# Designing an antibody against a Prochlorococcus DUF2470 domain-containing protein

The target, a DUF2470 domain-containing protein from Prochlorococcus: MKEEELNSEVCDRICKHMNEDHQDAINQYALHYGKITEFKNVIMKTLNSEYLELETDKELIQINFDHTLKDSEDAHKTLIHMLKTISKQC

The starting Fv (numbered sequentially along each chain, with H: and L: marking heavy and light residues and target residues left unprefixed): VH: QVQLVQSGAEVKKPGSSVKVSCKASGGIFSDLAISWVRQAPGQGLEWMGGIDLFFEIINYAQKFQGRVTITADESTSTAYMELSSLRSEDTAVYYCARMRQSKNNYYLDVWGKGTTVTVSS VL: QSVLTQPPSVSAAPGQKVTISCSGSSSNIGAYGVSWYQQLPGTAPKLLIYDNNKRASGIPDRFSGSKSGTSATLGITGLQTGDEADYYCGTRDESLNELIVFGGGTKLTVL

Predicted structure:
């Protein structure tokens, strides 16, 4: 992913891509980082330099990043890292 | 619109390997997921595996685990499938296809034209 | 062989309707959405239906899909000679841990 400033247009594009093509990852973020076990649907509603928000059929969940994201490349790498961390914590 | 262009036909001997390429255009390569599907003469489709370039995750079908290697090169927008220890039953057309994900479904919405691999003595 | 069972062949006259079945299990069709592919002679497969009943871009509405329990059905109305092809169902299978498994295929003949 190209280096881009994390303005609202870039963040919305990231959320759109995640919602359209990465539902398994979003579900895992909700289960692992959101610490919820019962939901039917989840989407990534918001992403910014400090956190992402997941909207489920039951609640809105804020998941803070472990650092402030610099740009879209950092956002991308952070999303990858978050998913791979789940796979390692069996 | 995404297009997938595959490498040309190959003739191989048993015991060797083949590496088929799949060049993507018309999209953001790092956002793609690419599957490999083969079809032996007169037979059905077999999913071999795929690569999710966004998350950098590779999945292989059980039948091909240990013999197939799927890779990608972002600088050339090209995905690769390498099948080792070839046998005559590996004679087939090998397709690459873009894999999409909806909530409960993986599906292949853009296909390459296929690469014929013939394994014979 | 495949965990998804399709009839080997079906046939009907031009203008008629056919259905093509795809029978699976709770580890695949029972849990996940189904896609359908058309393969015209000598060509690559083409996506017709995804998520059980959604048509791919450019696919006419005489193609339809449905799912019930562990079975899925492709319906084709107003049959044309250009519909002669092989048809495959596909879905995810949890037991095999495979993102896509295909049915054995169904040859449609338009008589």
């Amino acid at each position: 992913m190209k280096e881009e400033e994390l303005n609202s247009e870039v963040c919305d594009r990231i959320c759109k891509h995640m919602n359209e093509d990465h539902q398994d990852a979003i579900n895992q973020y909700a289960l692992h980082y959101g610490k919820i076990t019962e939901f039917k649907n989840v989407i990534m509603k918001t992403l910014n330099s400090e956190y992402l928000e997941l909207e489920t059929d039951k609640e809105l969940i804020q998941i803070n990043f472990d650092h402030t994201l610099k740009d879209s490349e950092d956002a991308h790498k952070t999303l990858i890292h978050m998913l791979k961390t789940i796979s390692k914590q069996c | 619109q995404v297009q997938l262009v595959q490498s040309g036909a190959e003739v191989k001997k048993p015991g060797s390997s083949v590496k088929v390429s799949c060049k993507a255009s018309g999209g953001i390569f790092s956002d793609l997921a690419i599957s490999w599907v083969r079809q032996a003469p007169g037979q059905g489709l077999e999913w071999m595996g795929g690569i999710d370039l966004f998350f950098e995750i590779i999945n292989y079908a059980q039948k091909f685990q240990g013999r197939v290697t799927i890779t990608a090169d972002e600088s050339t927008s090209t995905a690769y499938m390498e099948l080792s220890s070839l046998r005559s039953e590996d004679t087939a057309v090998y397709y690459c296809a873009r894999m999409r994900q909806s909530k409960n479904n993986y599906y292949l919405d853009v296909w390459g034209k296929g690469t014929t691999v013939t394994v014979s003595s | 062989q495949s965990v998804l069972t399709q009839p080997p062949s079906v046939s009907a006259a031009p203008g008629q309707k056919v259905t093509i079945s795809c029978s699976g299990s709770s580890s695949n069709i029972g849990a996940y959405g189904v896609s359908w592919y058309q393969q015209l002679p000598g060509t690559a497969p083409k996506l017709l239906i995804y998520d059980n009943n959604k048509r791919a871009s450019g696919i006419p509405d005489r193609f339809s899909g449905s799912k019930s329990g562990t079975s899925a059905t492709l319906g084709i109305t107003g049959l044309q000679t250009g519909d002669e092809a092989d048809y495959y169902c596909g879905t995810r299978d949890e037991s095999l841990n495979e993102l896509i498994v295909f049915g054995g295929g169904t040859k449609l003949t338009v008589l």

All structures and outcomes described here were predicted by a model rather than measured.

## Step 1: H:D31E

In the predictions, H:D31E appeared to be neutral for binding. The aspartate, in CDR-H1, rested against H17 on a target helix, and the glutamate did the same. The longer side chain kept the charge and found no new partner. The starting sequence remained the working design.

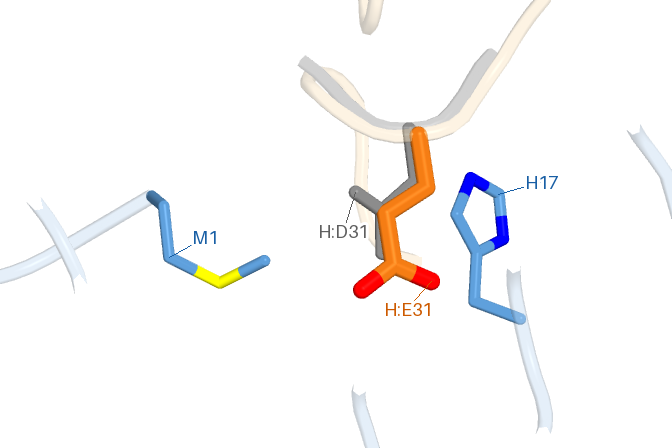
H:D31E beside target M1 and H17, with the old side chain in gray, the new one in orange and target residues in blue. These views use one predicted model apiece and draw its polar contacts as dashes; only those that persist from model to model count as bonds in the text.

## Step 2: H:D52N and H:Q101M

The binder with H:D52N and H:Q101M was predicted to be far weaker than the working design. H:D52, in CDR-H2, had only grazed H22. H:Q101, in CDR-H3, had lain against D21, H22 and D24 and hydrogen-bonded to the backbone of Q23.

The variant could not be placed reliably on the target. Methionine lacks the amide that suits this polar stretch, a plausible cause, but the lost charge at H:52 may also have mattered. Neither replacement was kept.

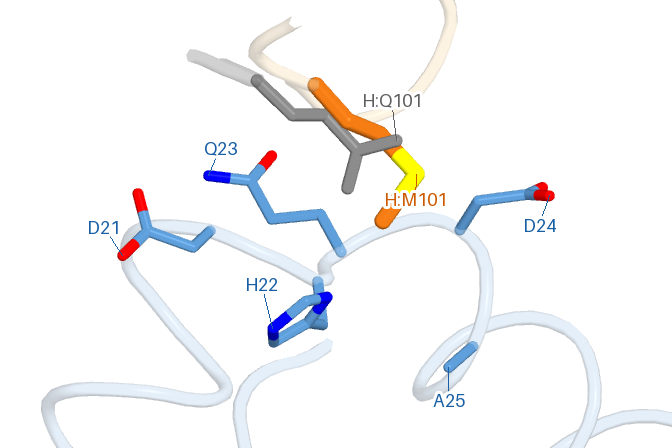
H:Q101M with target D21, H22, Q23, D24 and A25.

## Step 3: H:F54T and L:R92I

Together, H:F54T and L:R92I appeared to impair modelled binding severely. The ring of H:F54, in CDR-H2, had nestled among H17, M18, H22 and H76, while its backbone hydrogen-bonded to H76. L:R92, in CDR-L3, had formed a salt bridge with D24.

No dependable binding arrangement emerged. Threonine offers much less surface than phenylalanine, and isoleucine cannot pair with a carboxylate, so either change could have been responsible. Both were discarded.

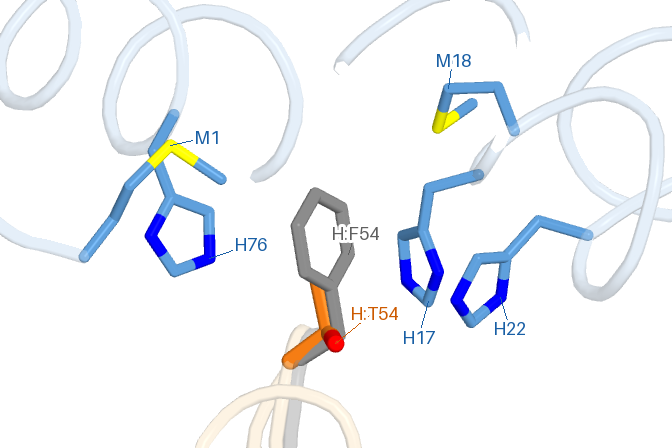
H:F54T laid onto the earlier design's pose, with target M1, H17, M18, H22 and H76.

## Step 4: H:F54S

Should the binder carry H:F54S, the model predicted, its affinity would fall steeply. Again the placement was uncertain, this time with the light chain unchanged, so losing the phenylalanine was sufficient. A small polar side chain probably could not fill the space among M18 and the surrounding histidine rings. H:F54 stayed.

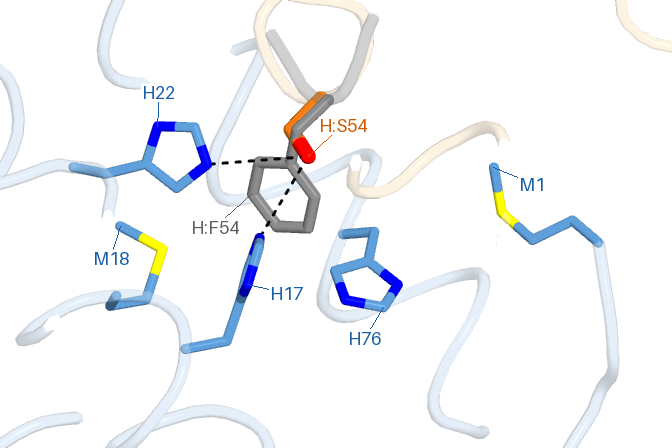
H:F54S with target M1, H17, M18, H22 and H76.

## Step 5: H:K103Y

What H:K103Y did to predicted binding was leave it about as it was. The lysine, in CDR-H3, had hydrogen-bonded to N41 and the backbone of K40. Tyrosine kept the backbone bond and leaned against K40 but gave up the bond to N41, while H:D52 gained a hydrogen bond to H22. These exchanges may have cancelled, or this edge of the interface may have contributed little. The replacement was not adopted.

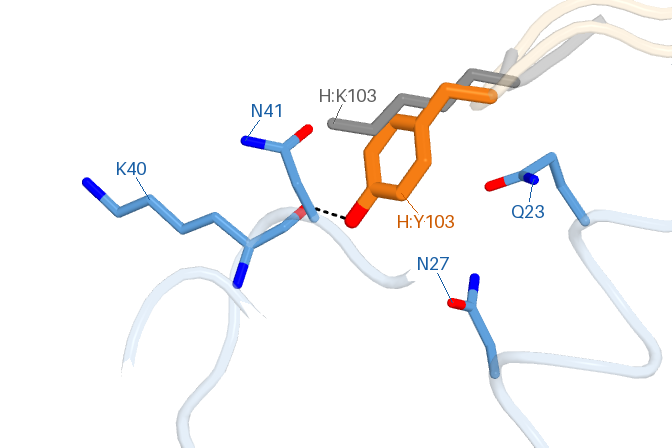
H:K103Y with target Q23, N27, K40 and N41.

## Step 6: H:M99L

According to the model, H:M99L appeared to boost binding. Neither methionine nor leucine made a lasting target contact from this position at the base of CDR-H3, and the only gain was packing between H:K103 and N41. The contacts therefore offered little explanation, although the branched, less flexible leucine may have steadied the loop. H:M99L entered the working design.

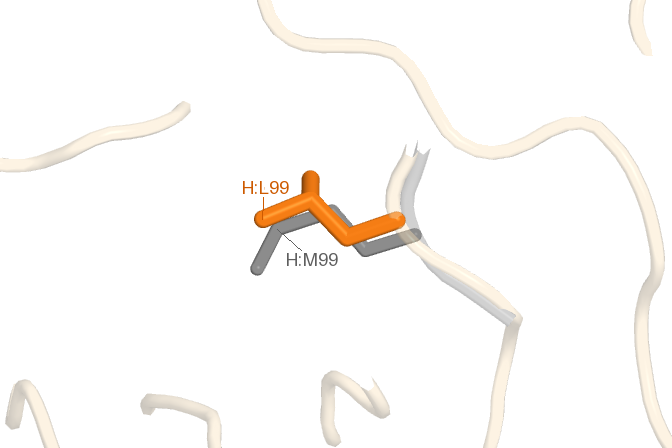
H:M99L, with no target residue near enough to be drawn.

## Step 7: H:F55D

The binder with H:F55D was a far weaker predicted hit than the working design. H:F55, in CDR-H2, had covered M18, H22, A25, L79, I80 and L83, a largely hydrophobic patch formed mostly by helical residues. With aspartate, the model found no convincing complex. The likely cause was the loss of broad nonpolar packing, perhaps compounded by the cost of burying a charge. Phenylalanine was retained.

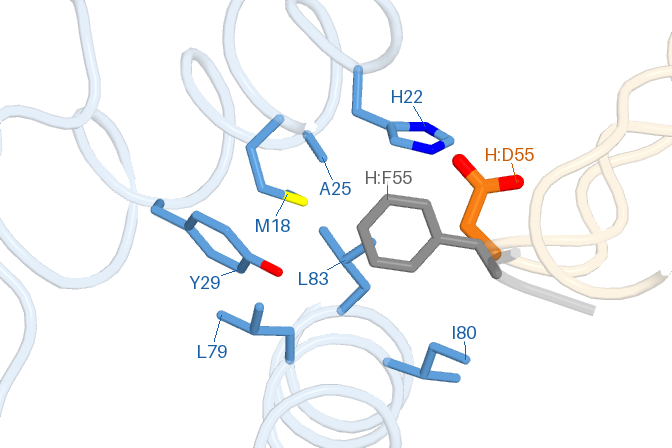
H:F55D with target M18, H22, A25, Y29, L79, I80 and L83.

## Step 8: H:F55S and L:R92H

H:F55S with L:R92H appeared to impair predicted binding greatly. The pair removed both the ring on the hydrophobic patch and the arginine opposite D24, and left the binder's position unresolved. Serine is too small to cover the patch, in keeping with step 7, while histidine is shorter than arginine and usually uncharged. Their separate effects could not be distinguished, and neither was carried forward.

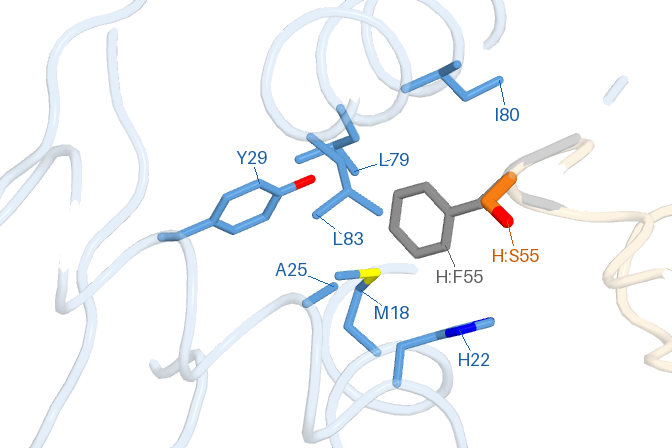
H:F55S laid onto the earlier design's pose, with target M18, H22, A25, Y29, L79, I80 and L83.

## Step 9: H:A33M

With H:A33M in the binder, affinity was expected to rise. The alanine, in CDR-H1, had made no consistent contact, whereas methionine reached D21 and the adjoining loop residue H22. H:Q101 lost its own packing against H22. The long, flexible side chain probably filled space that alanine had left empty. H:A33M joined H:M99L in the working design.

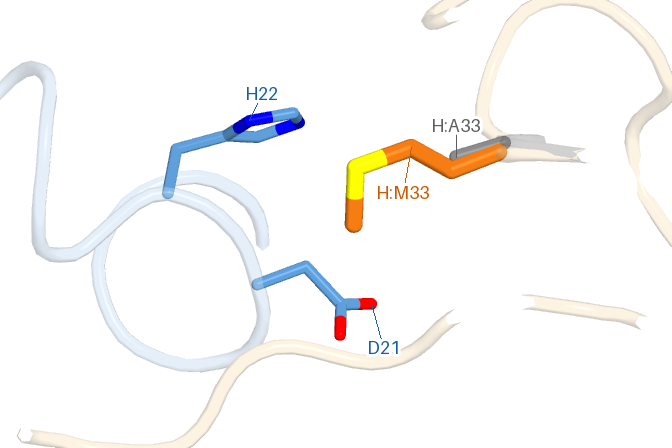
H:A33M with target D21 and H22.

## Step 10: H:S102H

What H:S102H did to modelled binding was strengthen it. The serine, in CDR-H3, had only brushed Q23, and histidine held no steady contact at all. Elsewhere, H:N104 gained a hydrogen bond to N27, while H:M33 lost its packing on H22 and H:K103 its bond to N41. A shift in the loop may have been responsible, but these mixed changes did not clearly explain the gain. H:S102H was kept.

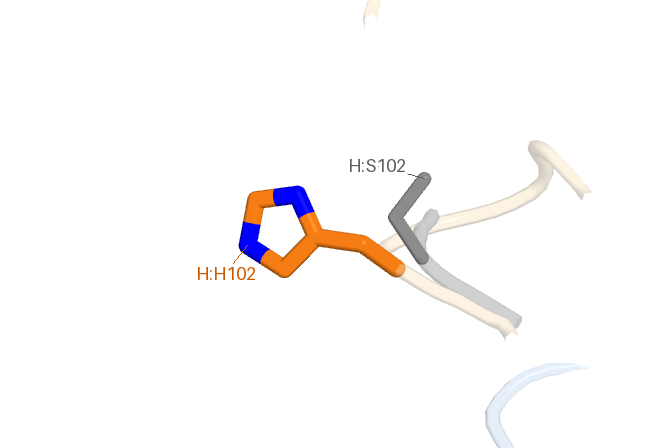
H:S102H, with no target residue near enough to be drawn.

## Step 11: H:I57K

In the calculations, H:I57K appeared to be neutral for binding. The isoleucine, in CDR-H2, had rested on L83. Lysine made no persistent contact, and the backbone hydrogen bond from H:E56 to K84 also disappeared. That these losses cost so little suggested that this rim of the hydrophobic patch mattered less than its centre. The working design kept H:I57.

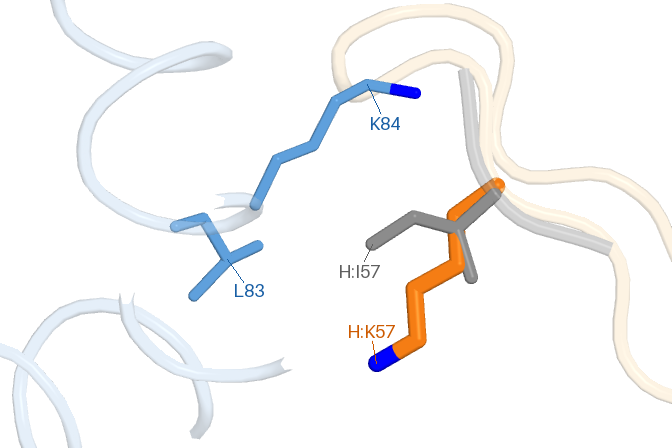
H:I57K with target L83 and K84.

## Step 12: H:F54W and H:K103G

The binder with H:F54W and H:K103G was predicted to be stronger than the working design. Tryptophan preserved the phenylalanine's packing, which by then took in M1 as well as H17, M18, H22 and H76. It also kept the backbone hydrogen bond to H76 and extended to L79. H:K103 had been only skimming Q23 and N41, and glycine retained just the faint contact with Q23.

A larger aromatic surface filling the site more fully would fit the losses seen with serine and threonine. However, glycine may also have eased the turn of CDR-H3, and neither replacement was tested alone. Both were carried forward.

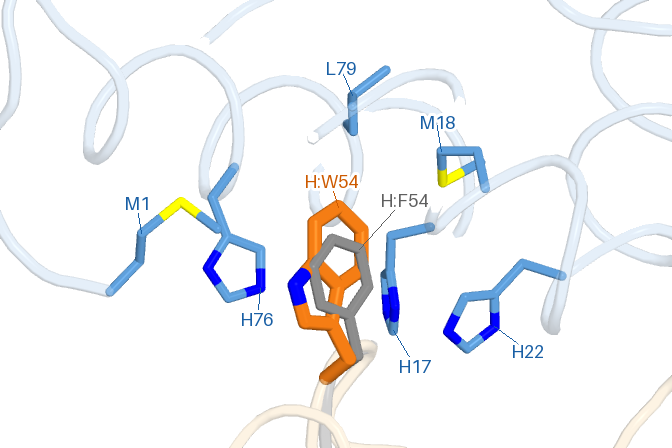
H:F54W with target M1, H17, M18, H22, H76 and L79.

## Step 13: H:Y106T

H:Y106T appeared to impair predicted binding to the target. The tyrosine, in CDR-H3, had both packed against D24 and hydrogen-bonded to it, and threonine did neither. H:N104 also lost its bond to N27, although H:M33 regained H22. Threonine has a hydroxyl too, but was probably too short to take the place of the ring beside D24. H:Y106 was retained.

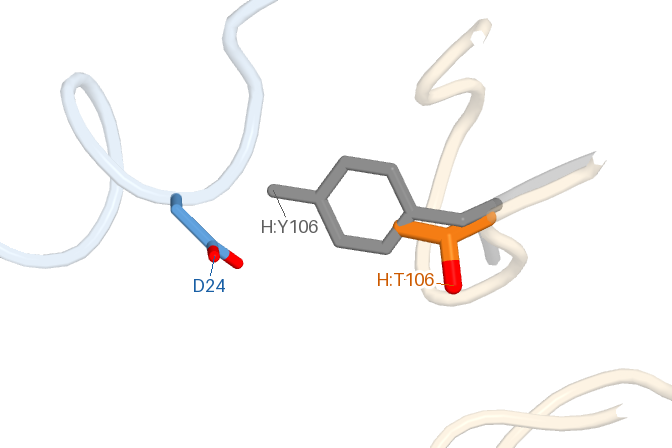
H:Y106T with target D24.

## Step 14: H:M33R and H:R100T

Should the binder carry H:M33R and H:R100T, its computed affinity would fall. H:R100, in CDR-H3, had lain against D21 and formed a salt bridge with it, both of which threonine lost. The arginine at H:33 exchanged methionine's packing on D21 for hydrogen bonds to H22 and the backbone of D21, without restoring the salt bridge.

H:Q101 lost backbone-mediated hydrogen bonds with D21 and D24 but gained packing on H22. H:W54 added a hydrogen bond to H17, and H:I57 settled against L83. The new contacts evidently did not compensate. Leaving the charge of D21 unpaired was a likely cost, though it could not be separated from the loss of methionine. Neither replacement was kept.

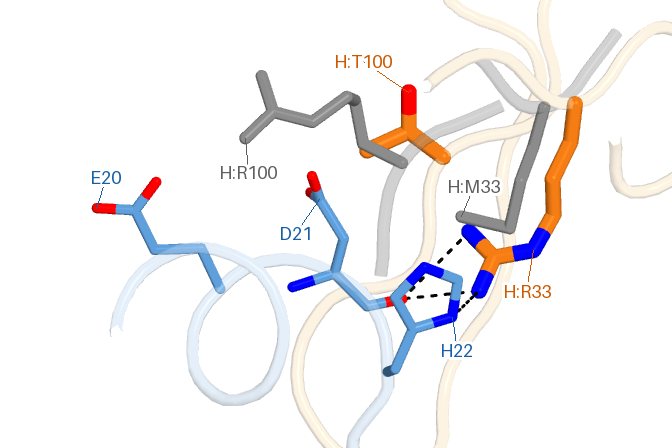
H:M33R and H:R100T with target E20, D21 and H22.

## Step 15: H:D31L and H:Y106H

What H:D31L and H:Y106H did to predicted binding was leave it roughly unchanged. Leucine lay against H17 as aspartate had. Histidine lost the tyrosine's hydrogen bond and only grazed D24. Meanwhile, H:M33 regained H22 and H:W54 slipped away from L79.

Set beside step 13, this hinted that a ring at H:106 mattered more than the hydrogen bond, although a gain from leucine could have masked a loss from histidine. The working design stayed as it was.

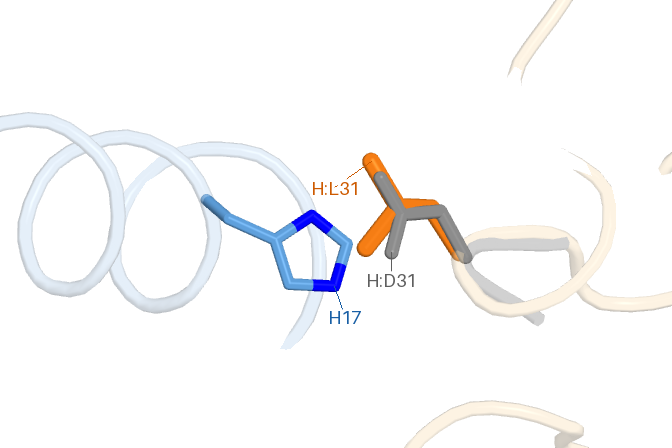
H:D31L with target H17.

## What the target wanted from a binder

The best design was that of step 12, carrying H:A33M, H:F54W, H:M99L, H:S102H and H:K103G. It was predicted to bind far better than the starting antibody, with a confidently modelled interface.

Its sequence: VH: QVQLVQSGAEVKKPGSSVKVSCKASGGIFSDLMISWVRQAPGQGLEWMGGIDLWFEIINYAQKFQGRVTITADESTSTAYMELSSLRSEDTAVYYCARLRQHGNNYYLDVWGKGTTVTVSS VL: QSVLTQPPSVSAAPGQKVTISCSGSSSNIGAYGVSWYQQLPGTAPKLLIYDNNKRASGIPDRFSGSKSGTSATLGITGLQTGDEADYYCGTRDESLNELIVFGGGTKLTVL

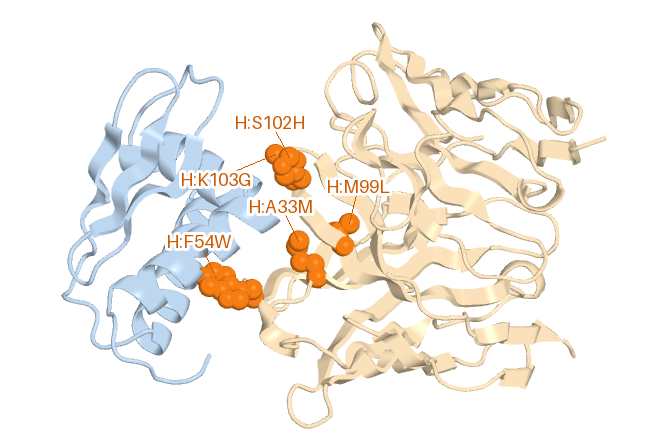
The final complex, with the target in pale blue, the binder in pale orange and the side chains that differ from the start as orange spheres.

Above all, the predictions favored large aromatic side chains at the tip of CDR-H2. H:W54 lay among M1, H17, M18, H22, H76 and L79, and H:F55 covered the neighboring hydrophobic patch out to I80 and L83. Every variant with a small polar or acidic residue at either position fared far worse.

Along the acidic stretch, the favored design paired H:R100 with D21 and L:R92 with D24, and used the amide and backbone of H:Q101 for hydrogen bonding. Variants lacking any of these scored lower, though each carried a second replacement. The model also preferred methionine to alanine at H:33, against D21, and tyrosine to the shorter threonine at H:106, against D24.

Leucine at H:99 and histidine at H:102 improved predicted binding without steady target contact, possibly by shaping CDR-H3, while H:31, H:57 and H:103 tolerated quite different side chains. The changes to avoid, on these predictions, were shrinking the aromatic pair, shortening H:106 to threonine, and stripping D21 and D24 of their charged and polar partners.